The target is a sigma factor from Lysinibacillus parviboronicapiens, or possibly one domain of it. Sigma factors direct bacterial RNA polymerase to promoters. The site is a helical surface where aromatic and aliphatic side chains lie beside an acidic patch.

Target sequence: MELETIYITYMNDIYRYLYSLTKNHTLAEDLLQDAFTKAHITLLGQEIQDIKPWLFKVAYYTYIDSTRNLVVRVYTHRFIKWCIITTTH

The starting design, a 90-residue minibinder: MIEEIRREIEEAYEELRRRGGPDPESYFEPARKFRRRIKELPDEDAKELMREFKRRTAELEAREESPEEIFFWELLYHVAFGIVVFRKKR

The two are predicted to dock like this:
């Protein structure tokens, strides 16, 4: 499934979820776009069988990362490991 | 406008190269920076950039350039696509 199609299919669901966490339209949009940037990087190196729950997980960790910017260093590295595969070619 | 942003992208890619290879953060933060720049543009300018990024990606693929450079331009295409589509749906 092409990333453009995945975005069009799920963007409203993911946006509504992020809005429920943030109560902020602008922040929810920013997190949506961040989450799909991370999804793009992952999907270059892997196939994801169950895309919808995975996208919600990516969105959640994107939100968590955003809440830690000012106070703590980034602790969640699960999204980071997927970029290493794309650089070995 | 497009040429200015294109130059900034090329400079960002050269900086990524100088760091000795990508780590996950090397692509994400430049993409976020350019997303903010693209969000400031009128819709027609953002669409033009989206088309330029896709064209550049195809040129690099046809010339069999470095996979890292191809990936960076492709990532920026999807960043612009996200903004353009979000504006249409919202």
């Amino acid at each position: 499934m092409e990333l453009e199609t995945i975005y069009i299919t799920y963007m409203n669901d993911i946006y509504r979820y992020l809005y429920s966490l943030t109560k902020n339209h602008t922040l929810a949009e920013d997190l949506l776009q961040d989450a799909f940037t991370k999804a793009h990087i992952t999907l270059l190196g892997q196939e994801i069988q169950d895309i919808k729950p995975w996208l919600f997980k990516v969105a959640y960790y994107t939100y968590i990362d955003s809440t830690r910017n000012l106070v703590v260093r980034v602790y969640t590295h699960r999204f980071i490991k997927w970029c290493i595969i794309t650089t070995t070619h | 406008m497009i040429e200015e942003i294109r130059r900034e992208i090329e400079e960002a890619y050269e900086e990524l190269r100088r760091r000795g290879g990508p780590d996950p953060e090397s692509y994400f933060e430049p993409a976020r920076k350019f997303r903010r720049r693209i969000k400031e543009l009128p819709d027609e300018d953002a669409k033009e950039l989206m088309r330029e990024f896709k064209r550049r990606t195809a040129e690099l693929e046809a010339r069999e350039e470095s996979p890292e450079e191809i990936f960076f331009w492709e990532l920026l295409y999807h960043v612009a696509f996200g903004i353009v589509v979000f504006r249409k749906k919202r």

Binder helix 4 lies along the largely nonpolar surface, including target Tyr7, Met11, His40 and Ile41. Binder helix 2 brings positive charges to target Glu29, Asp30 and Asp34.

All structures and outcomes here come from computed predictions, with no affinity measured. Each variant is made from the incumbent, the best design so far, and every mutation is in the binder.

## Variant 1: positions 24, 25 and 81

Helix 2 takes methionine in place of Pro24 and serine in place of Glu25, neither in steady contact with the target. Helix 4 takes isoleucine in place of Phe81, which rests against target Glu4, Tyr7 and Ile8.

The variant scores far below the starting design and has no reliable modelled placement. Losing the ring at 81 is the likeliest cause, since only that position had steady contacts.

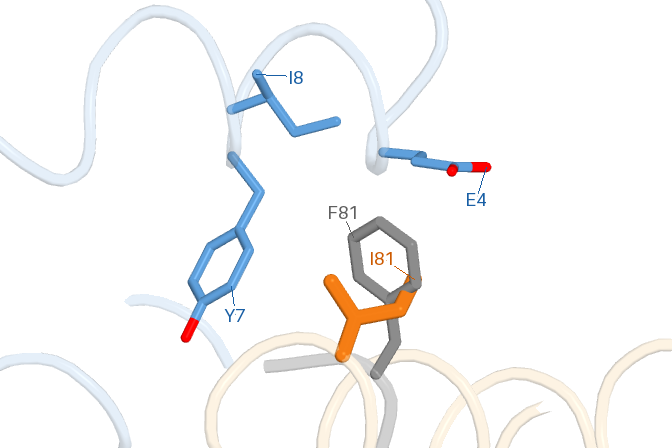
Isoleucine in place of Phe81 near target Glu4, Tyr7 and Ile8, with the old side chain gray, the new one orange and target residues blue. Each close-up shows one of several predicted models, with close polar atoms joined by dashes; some don't hold up in repeat predictions, and the text doesn't count them.

## Variant 2: positions 32 and 86

Isoleucine goes in place of Arg32, which forms a salt bridge from helix 2 to target Asp34. Valine goes in place of Phe86, which reaches from helix 4 to target Tyr15, His25, Glu29 and Leu32.

This pair underperforms badly in silico, and no convincing complex emerges. Isoleucine cannot pair with a carboxylate and valine lacks a ring's reach, so either could be responsible.

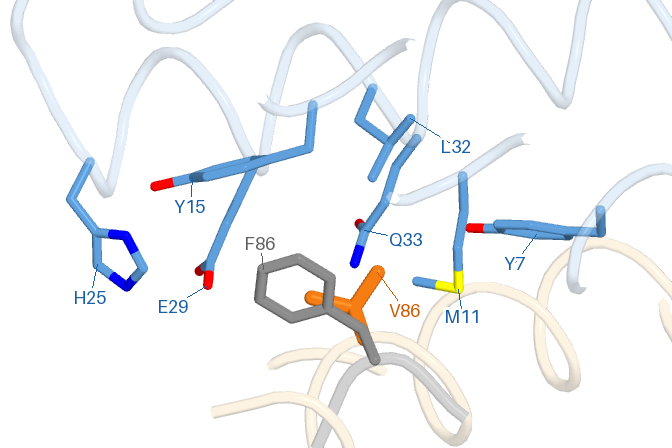
Valine in place of Phe86, near target Tyr15, His25, Glu29 and Leu32.

## Variant 3: positions 18, 31 and 71

The mutations are lysine in place of Arg18 (helix 1, no steady contact), asparagine in place of Ala31 (helix 2, grazing target Thr37) and methionine in place of Phe71 (helix 4, covering target His40, Ile41 and Leu44).

Binding is predicted to be weaker. Met71 retains only target Leu44, suggesting that a flat ring covers this patch better than a flexible chain.

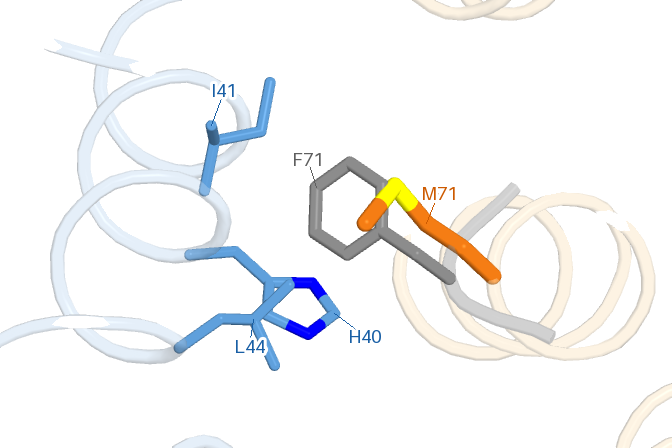
Methionine in place of Phe71, beside target His40, Ile41 and Leu44.

## Variant 4: positions 31, 35 and 81

This variant has phenylalanine in place of Ala31, lysine in place of Arg35 and serine in place of Phe81. Ala31 grazes target Thr37, Arg35 touches target Gln33 and pairs with Asp34, and Phe81 covers target Glu4, Tyr7 and Ile8.

It scores far below the incumbent, with no dependable placement. Removing the ring at 81 is again suspect, though added bulk at 31 could also interfere.

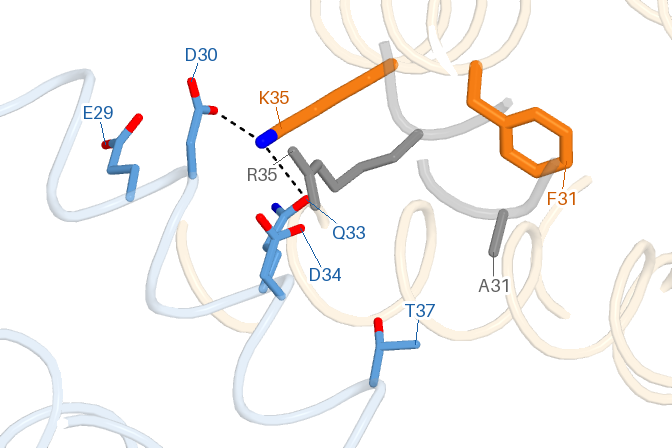
Lysine in place of Arg35 and phenylalanine in place of Ala31, near target Gln33, Asp34 and Thr37.

## Variant 5: positions 22, 68 and 86

Alanine in place of loop residue Pro22 and serine in place of Glu68 in helix 4 alter positions without steady contacts. Tryptophan goes in place of Phe86, which touches target Tyr15, His25, Glu29 and Leu32.

The variant outperforms the starting design in silico and becomes the incumbent. Trp86 exchanges target His25 for Met11 and adds a hydrogen bond to target Glu29. The indole, with its broad face and NH donor, plausibly suits this border between nonpolar and acidic surfaces.

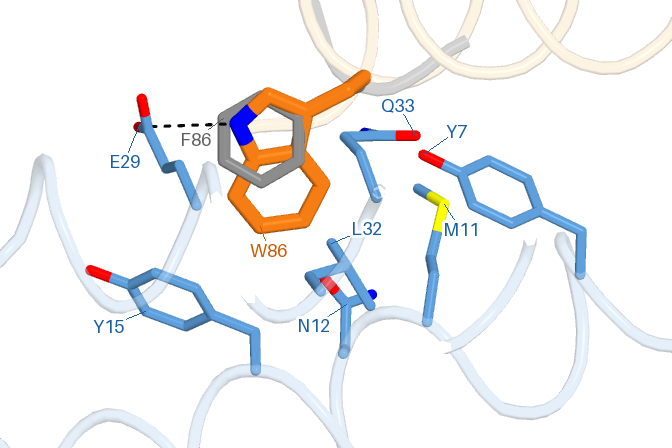
Tryptophan in place of Phe86, among target Met11, Tyr15, Glu29 and Leu32.

## Variant 6: positions 78 and 82

Helix 4 receives phenylalanine in place of His78, which touches target Leu3, Glu4 and His40, and methionine in place of Gly82, whose backbone hydrogen-bonds to target Tyr7.

The design is predicted to bind more tightly, and both mutations carry forward. The old contacts at these positions persist, both side chains pack against target Tyr7 and Phe36, and Met82 also reaches target Gln33. Together they probably fill underused hydrophobic space.

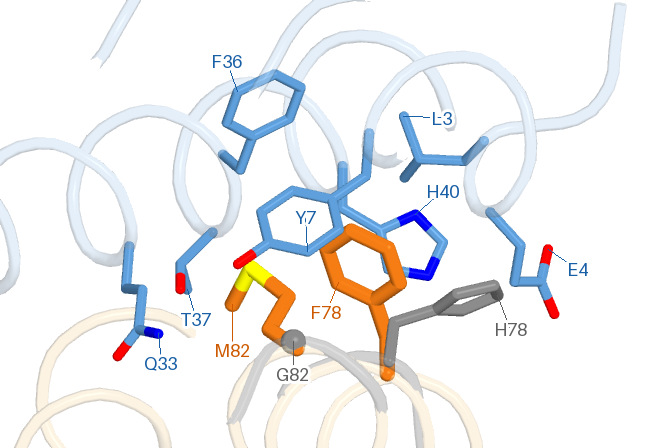
Phenylalanine in place of His78 and methionine in place of Gly82, near target Leu3, Tyr7, Phe36 and His40.

## Variant 7: positions 71 and 75

Glutamine goes in place of Phe71 and tyrosine in place of Leu75. Both old residues contact target His40 and Ile41 from helix 4, and Phe71 also meets target Leu44.

The result scores below the incumbent. Gln71 keeps only target Leu44. Tyr75 touches all three residues, but apparently does not make up for the missing ring at 71.

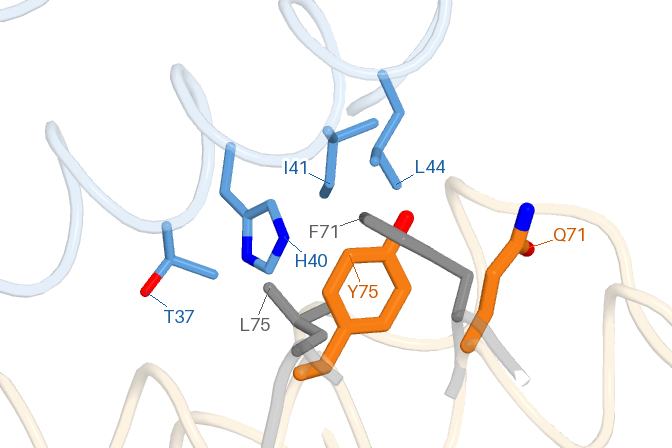
Tyrosine in place of Leu75 and glutamine in place of Phe71, beside target His40, Ile41 and Leu44.

## Variant 8: positions 27 and 36

Helix 2 takes tryptophan in place of Tyr27, which now leans on target Ile41, and histidine in place of Arg36, now paired with target Asp30.

The variant scores about level with the incumbent, which stays. Trp27 only brushes target Ile41, and His36 hydrogen-bonds to target Asp30. Binder Arg32 picks up a salt bridge to that aspartate, perhaps compensating.

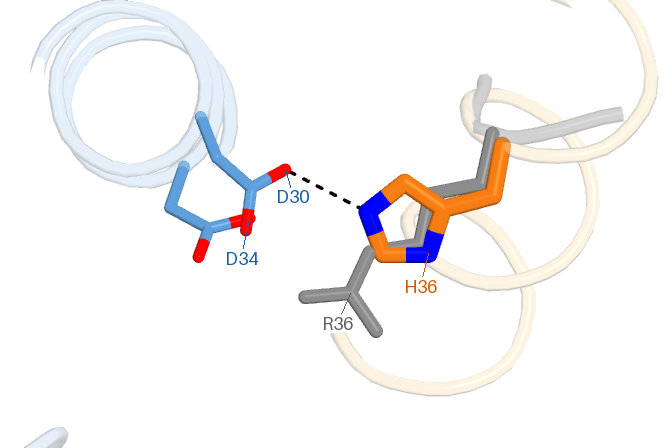
Histidine in place of Arg36, near target Asp30 and Asp34.

## Variant 9: positions 78 and 81

Glutamine goes in place of Phe78, which contacts target Leu3, Glu4, Tyr7, Phe36 and His40. Leucine goes in place of Phe81, here against target Glu4 and Ile8.

Predicted binding is much weaker. Gln78 misses target Tyr7 and Phe36, and Leu81 misses target Ile8. Less buried nonpolar surface is the likely cost.

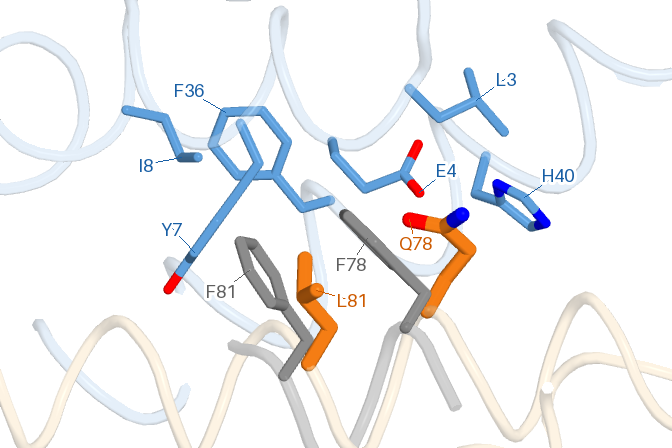
Glutamine in place of Phe78 and leucine in place of Phe81, near target Glu4, Tyr7, Ile8 and Phe36.

## Variant 10: positions 25, 78 and 81

The same two rings, spanning target residues that include Glu4, Ile8 and Phe36, change again: threonine in place of Phe78 and glutamate in place of Phe81. Aspartate goes in place of Glu25, which has no steady partner.

This variant scores far below the incumbent and cannot be placed reliably. Beyond the expected loss of packing, Glu81 may repel target Glu4.

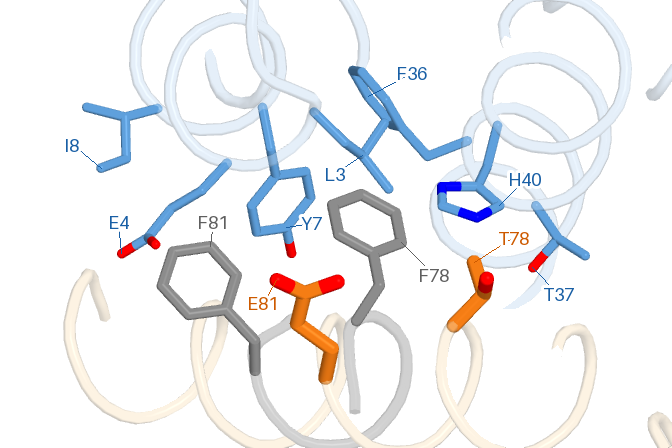
Threonine in place of Phe78 and glutamate in place of Phe81, near target Glu4, Ile8, Phe36 and His40.

## Variant 11: positions 25 and 27

Serine goes in place of Glu25, which lacks steady contacts, and aspartate in place of Tyr27, which touches target Ile41.

In silico, the pair underperforms by a wide margin. Neither new residue holds a contact, and binder Arg36 and Lys39 lose their bridges to target Asp30 and Glu29 respectively, though Lys39 gains one to Asp30. Tyr27 may help seat helix 2, but its own contact hardly explains so large a drop.

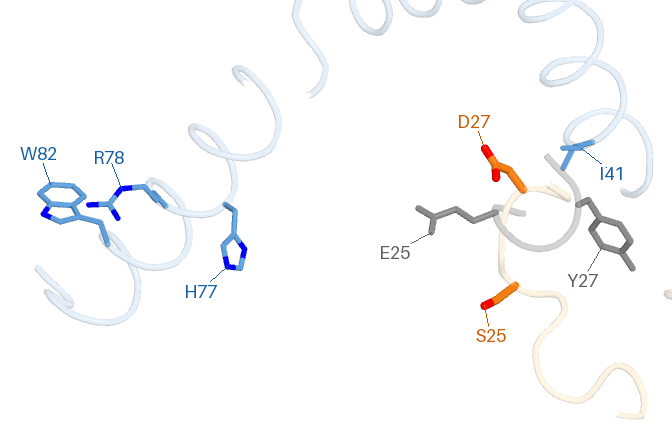
Aspartate in place of Tyr27 and serine in place of Glu25, with target Ile41, His77, Arg78 and Trp82.

## Variant 12: positions 71, 85 and 90

Tyrosine goes in place of Phe71, which covers target His40, Ile41 and Leu44, and glutamate in place of Val85, which meets target Tyr7 and Met11 from helix 4. Glutamine in place of Arg90 alters a loop position without steady contacts.

The variant scores above the incumbent and replaces it. Tyr71 preserves the ring's packing and adds a hydrogen bond to target His40, while Glu85 lies against target Tyr7 and Ile8. The new bond is a plausible explanation, although the three mutations cannot be separated.

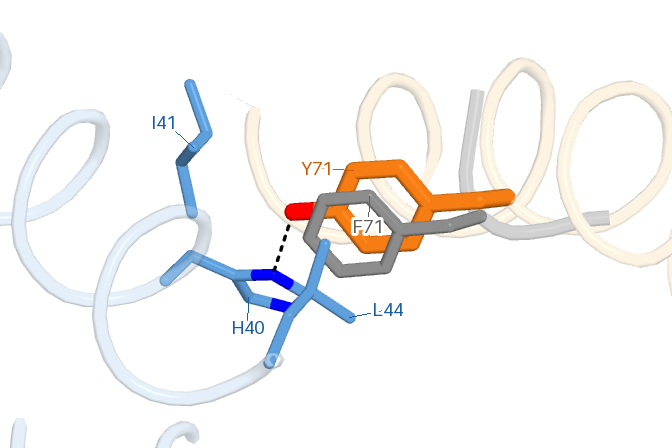
Tyrosine in place of Phe71, beside target His40, Ile41 and Leu44.

## Variant 13: positions 28, 32 and 35

Helix 2 takes isoleucine in place of Phe28, glutamine in place of Arg32 and phenylalanine in place of Arg35. Phe28 covers target Asp34, Thr37, Lys38 and Ile41. Both arginines pair with target Asp34, and Arg35 also engages target Asp30 and Gln33.

The design is predicted to bind more weakly. Ile28 makes only glancing contacts, Gln32 hydrogen-bonds to target Asp34, and Phe35 retains only target Gln33. Reduced packing and lost charge pairing probably both contribute.

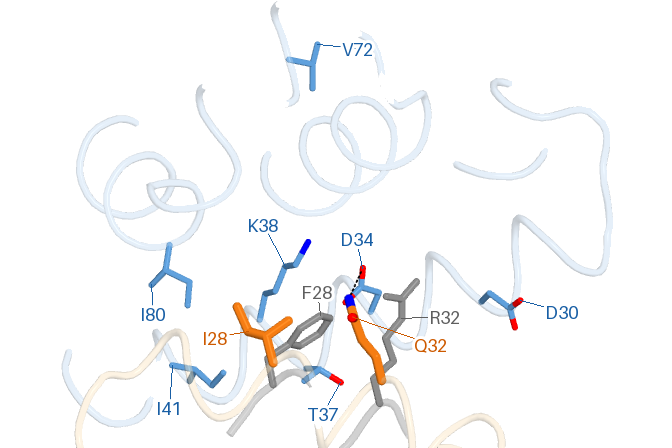
Isoleucine in place of Phe28 and glutamine in place of Arg32, near target Asp34, Thr37, Lys38 and Ile41.

## Variant 14: positions 77 and 78

Helix 4 takes asparagine in place of Tyr77, which touches target Glu4, and threonine in place of Phe78, which contacts target Leu3, Glu4, Phe36 and His40.

The variant scores far below the incumbent. Asn77 scarcely reaches target Glu4. Thr78 hydrogen-bonds to target His40 but loses Glu4 and Phe36, suggesting that a polar bond is a poor substitute for aromatic packing here.

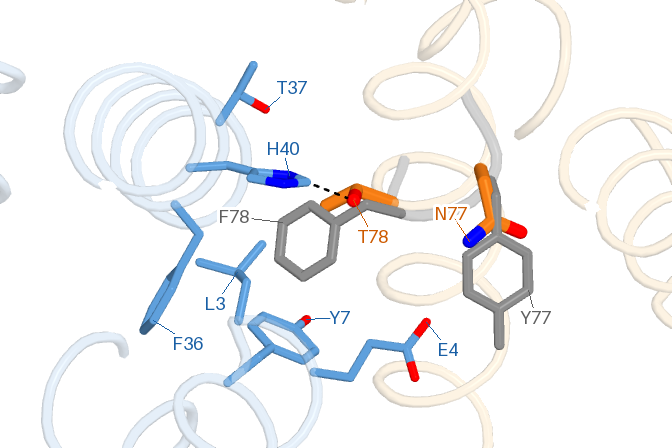
Threonine in place of Phe78 and asparagine in place of Tyr77, near target Leu3, Glu4, Phe36 and His40.

## Variant 15: positions 26, 35 and 36

Helix 2 receives tyrosine in place of Ser26, tyrosine in place of Arg35 and lysine in place of Arg36. Ser26 has no steady partner, both arginines pair with target Asp30, and Arg35 also engages target Gln33 and Asp34.

This combination underperforms in silico. The binder shifts, Tyr35 hydrogen-bonds to target Asp30 and touches Gln33, and Lys36 holds no contact. The acidic patch seems to prefer arginine's long, charged side chain.

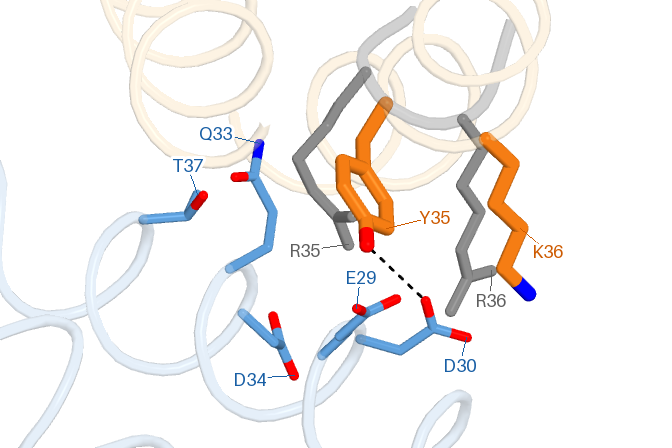
Tyrosine in place of Arg35 and lysine in place of Arg36, near target Asp30, Gln33 and Asp34.

## Variant 16: positions 71 and 82

Asparagine goes in place of Tyr71, which engages target His40, Ile41 and Leu44, and glutamate in place of Met82, which sits against target Tyr7, Gln33 and Phe36.

Much weaker binding is predicted. Asn71 keeps only target Leu44. Glu82 gains a hydrogen bond to target His40 but loses Gln33 and Phe36. Burying a carboxylate likely adds a desolvation cost to the lost packing.

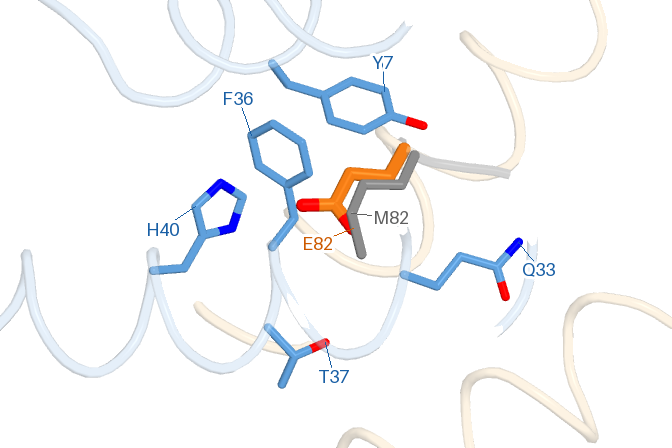
Glutamate in place of Met82, near target Tyr7, Gln33, Phe36 and His40.

## Variant 17: positions 24 and 82

Aspartate goes in place of Pro24, which now grazes target Ile41, and phenylalanine in place of Met82, which contacts target Tyr7, Gln33 and Phe36.

The variant scores far below the incumbent. Phe82 reaches target Met11 and Leu32 but loses Phe36 and the backbone hydrogen bond to Tyr7. A rigid ring may fit where methionine does only by disturbing the interface. Asp24, brushing target His77 and Ile80, could also contribute, as nearby helix 2 packing is lost.

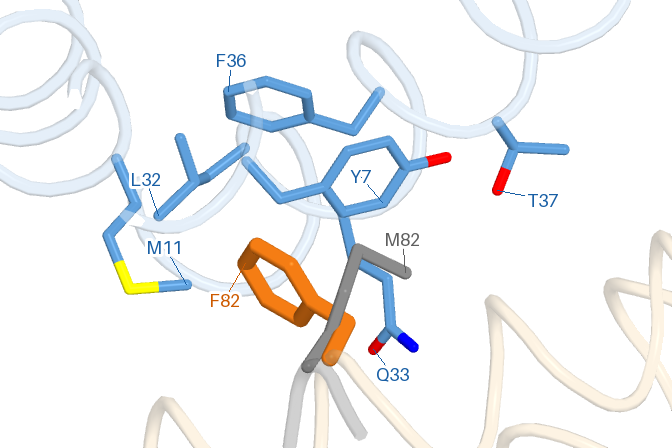
Phenylalanine in place of Met82, among target Tyr7, Met11, Leu32 and Phe36.

## Variant 18: positions 81 and 83

Helix 4 takes tyrosine in place of Phe81, which covers target Glu4, Tyr7 and Ile8, and valine in place of Ile83, which skims target Gln33.

Predicted binding is essentially unchanged, so the incumbent stays. Tyr81 keeps target Glu4 and Ile8, and Val83 remains peripheral. Retaining a ring at 81 probably explains the tolerance.

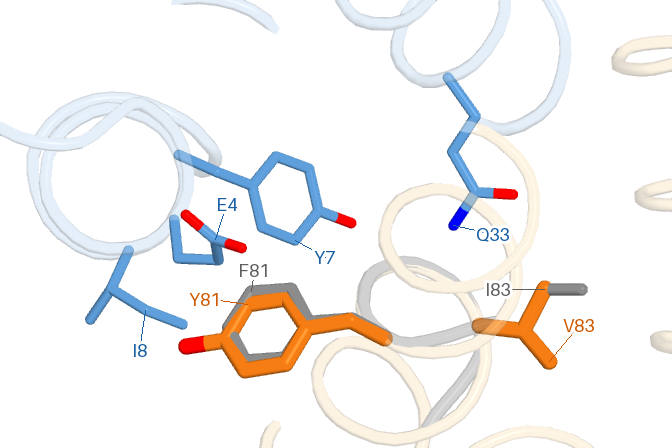
Tyrosine in place of Phe81 and valine in place of Ile83, near target Glu4, Tyr7, Ile8 and Gln33.

## What this target wants from a binder

The best design is variant 12, which scores far above the start and has a confidently predicted interface. It carries Ala22, Ser68 and Trp86 from variant 5, Phe78 and Met82 from variant 6, and its own Tyr71, Glu85 and Gln90.

Final sequence: MIEEIRREIEEAYEELRRRGGADPESYFEPARKFRRRIKELPDEDAKELMREFKRRTAELEAREESPSEIYFWELLYFVAFMIVEWRKKQ

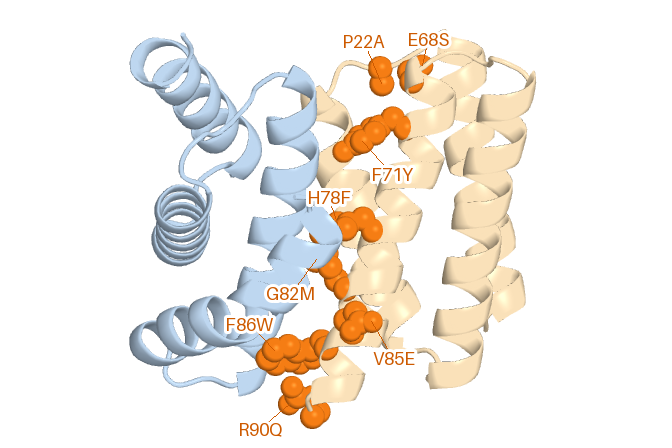
The final complex, with the target pale blue, the binder pale orange and side chains that differ from the start as orange spheres.

Because mutations always come in groups, preferences at single positions are inferences. On helix 4, the predictions favor a broad hydrophobic face: phenylalanine at 78 and flexible methionine at 82 against target Phe36, and phenylalanine or tyrosine at 81 over target Glu4 and Ile8. At either end they favor rings that also hydrogen-bond, Tyr71 to target His40 and Trp86 to target Glu29.

On helix 2, they favor aromatics at 27 and 28 near target Ile41, and arginines at 32 and 35 facing the acidic patch, with more latitude at 36. They disfavor nonaromatic replacements at 71, 78, 81 and 86, glutamate or phenylalanine at 82, aspartate at 27, and loss of the positive charge opposite target Asp34.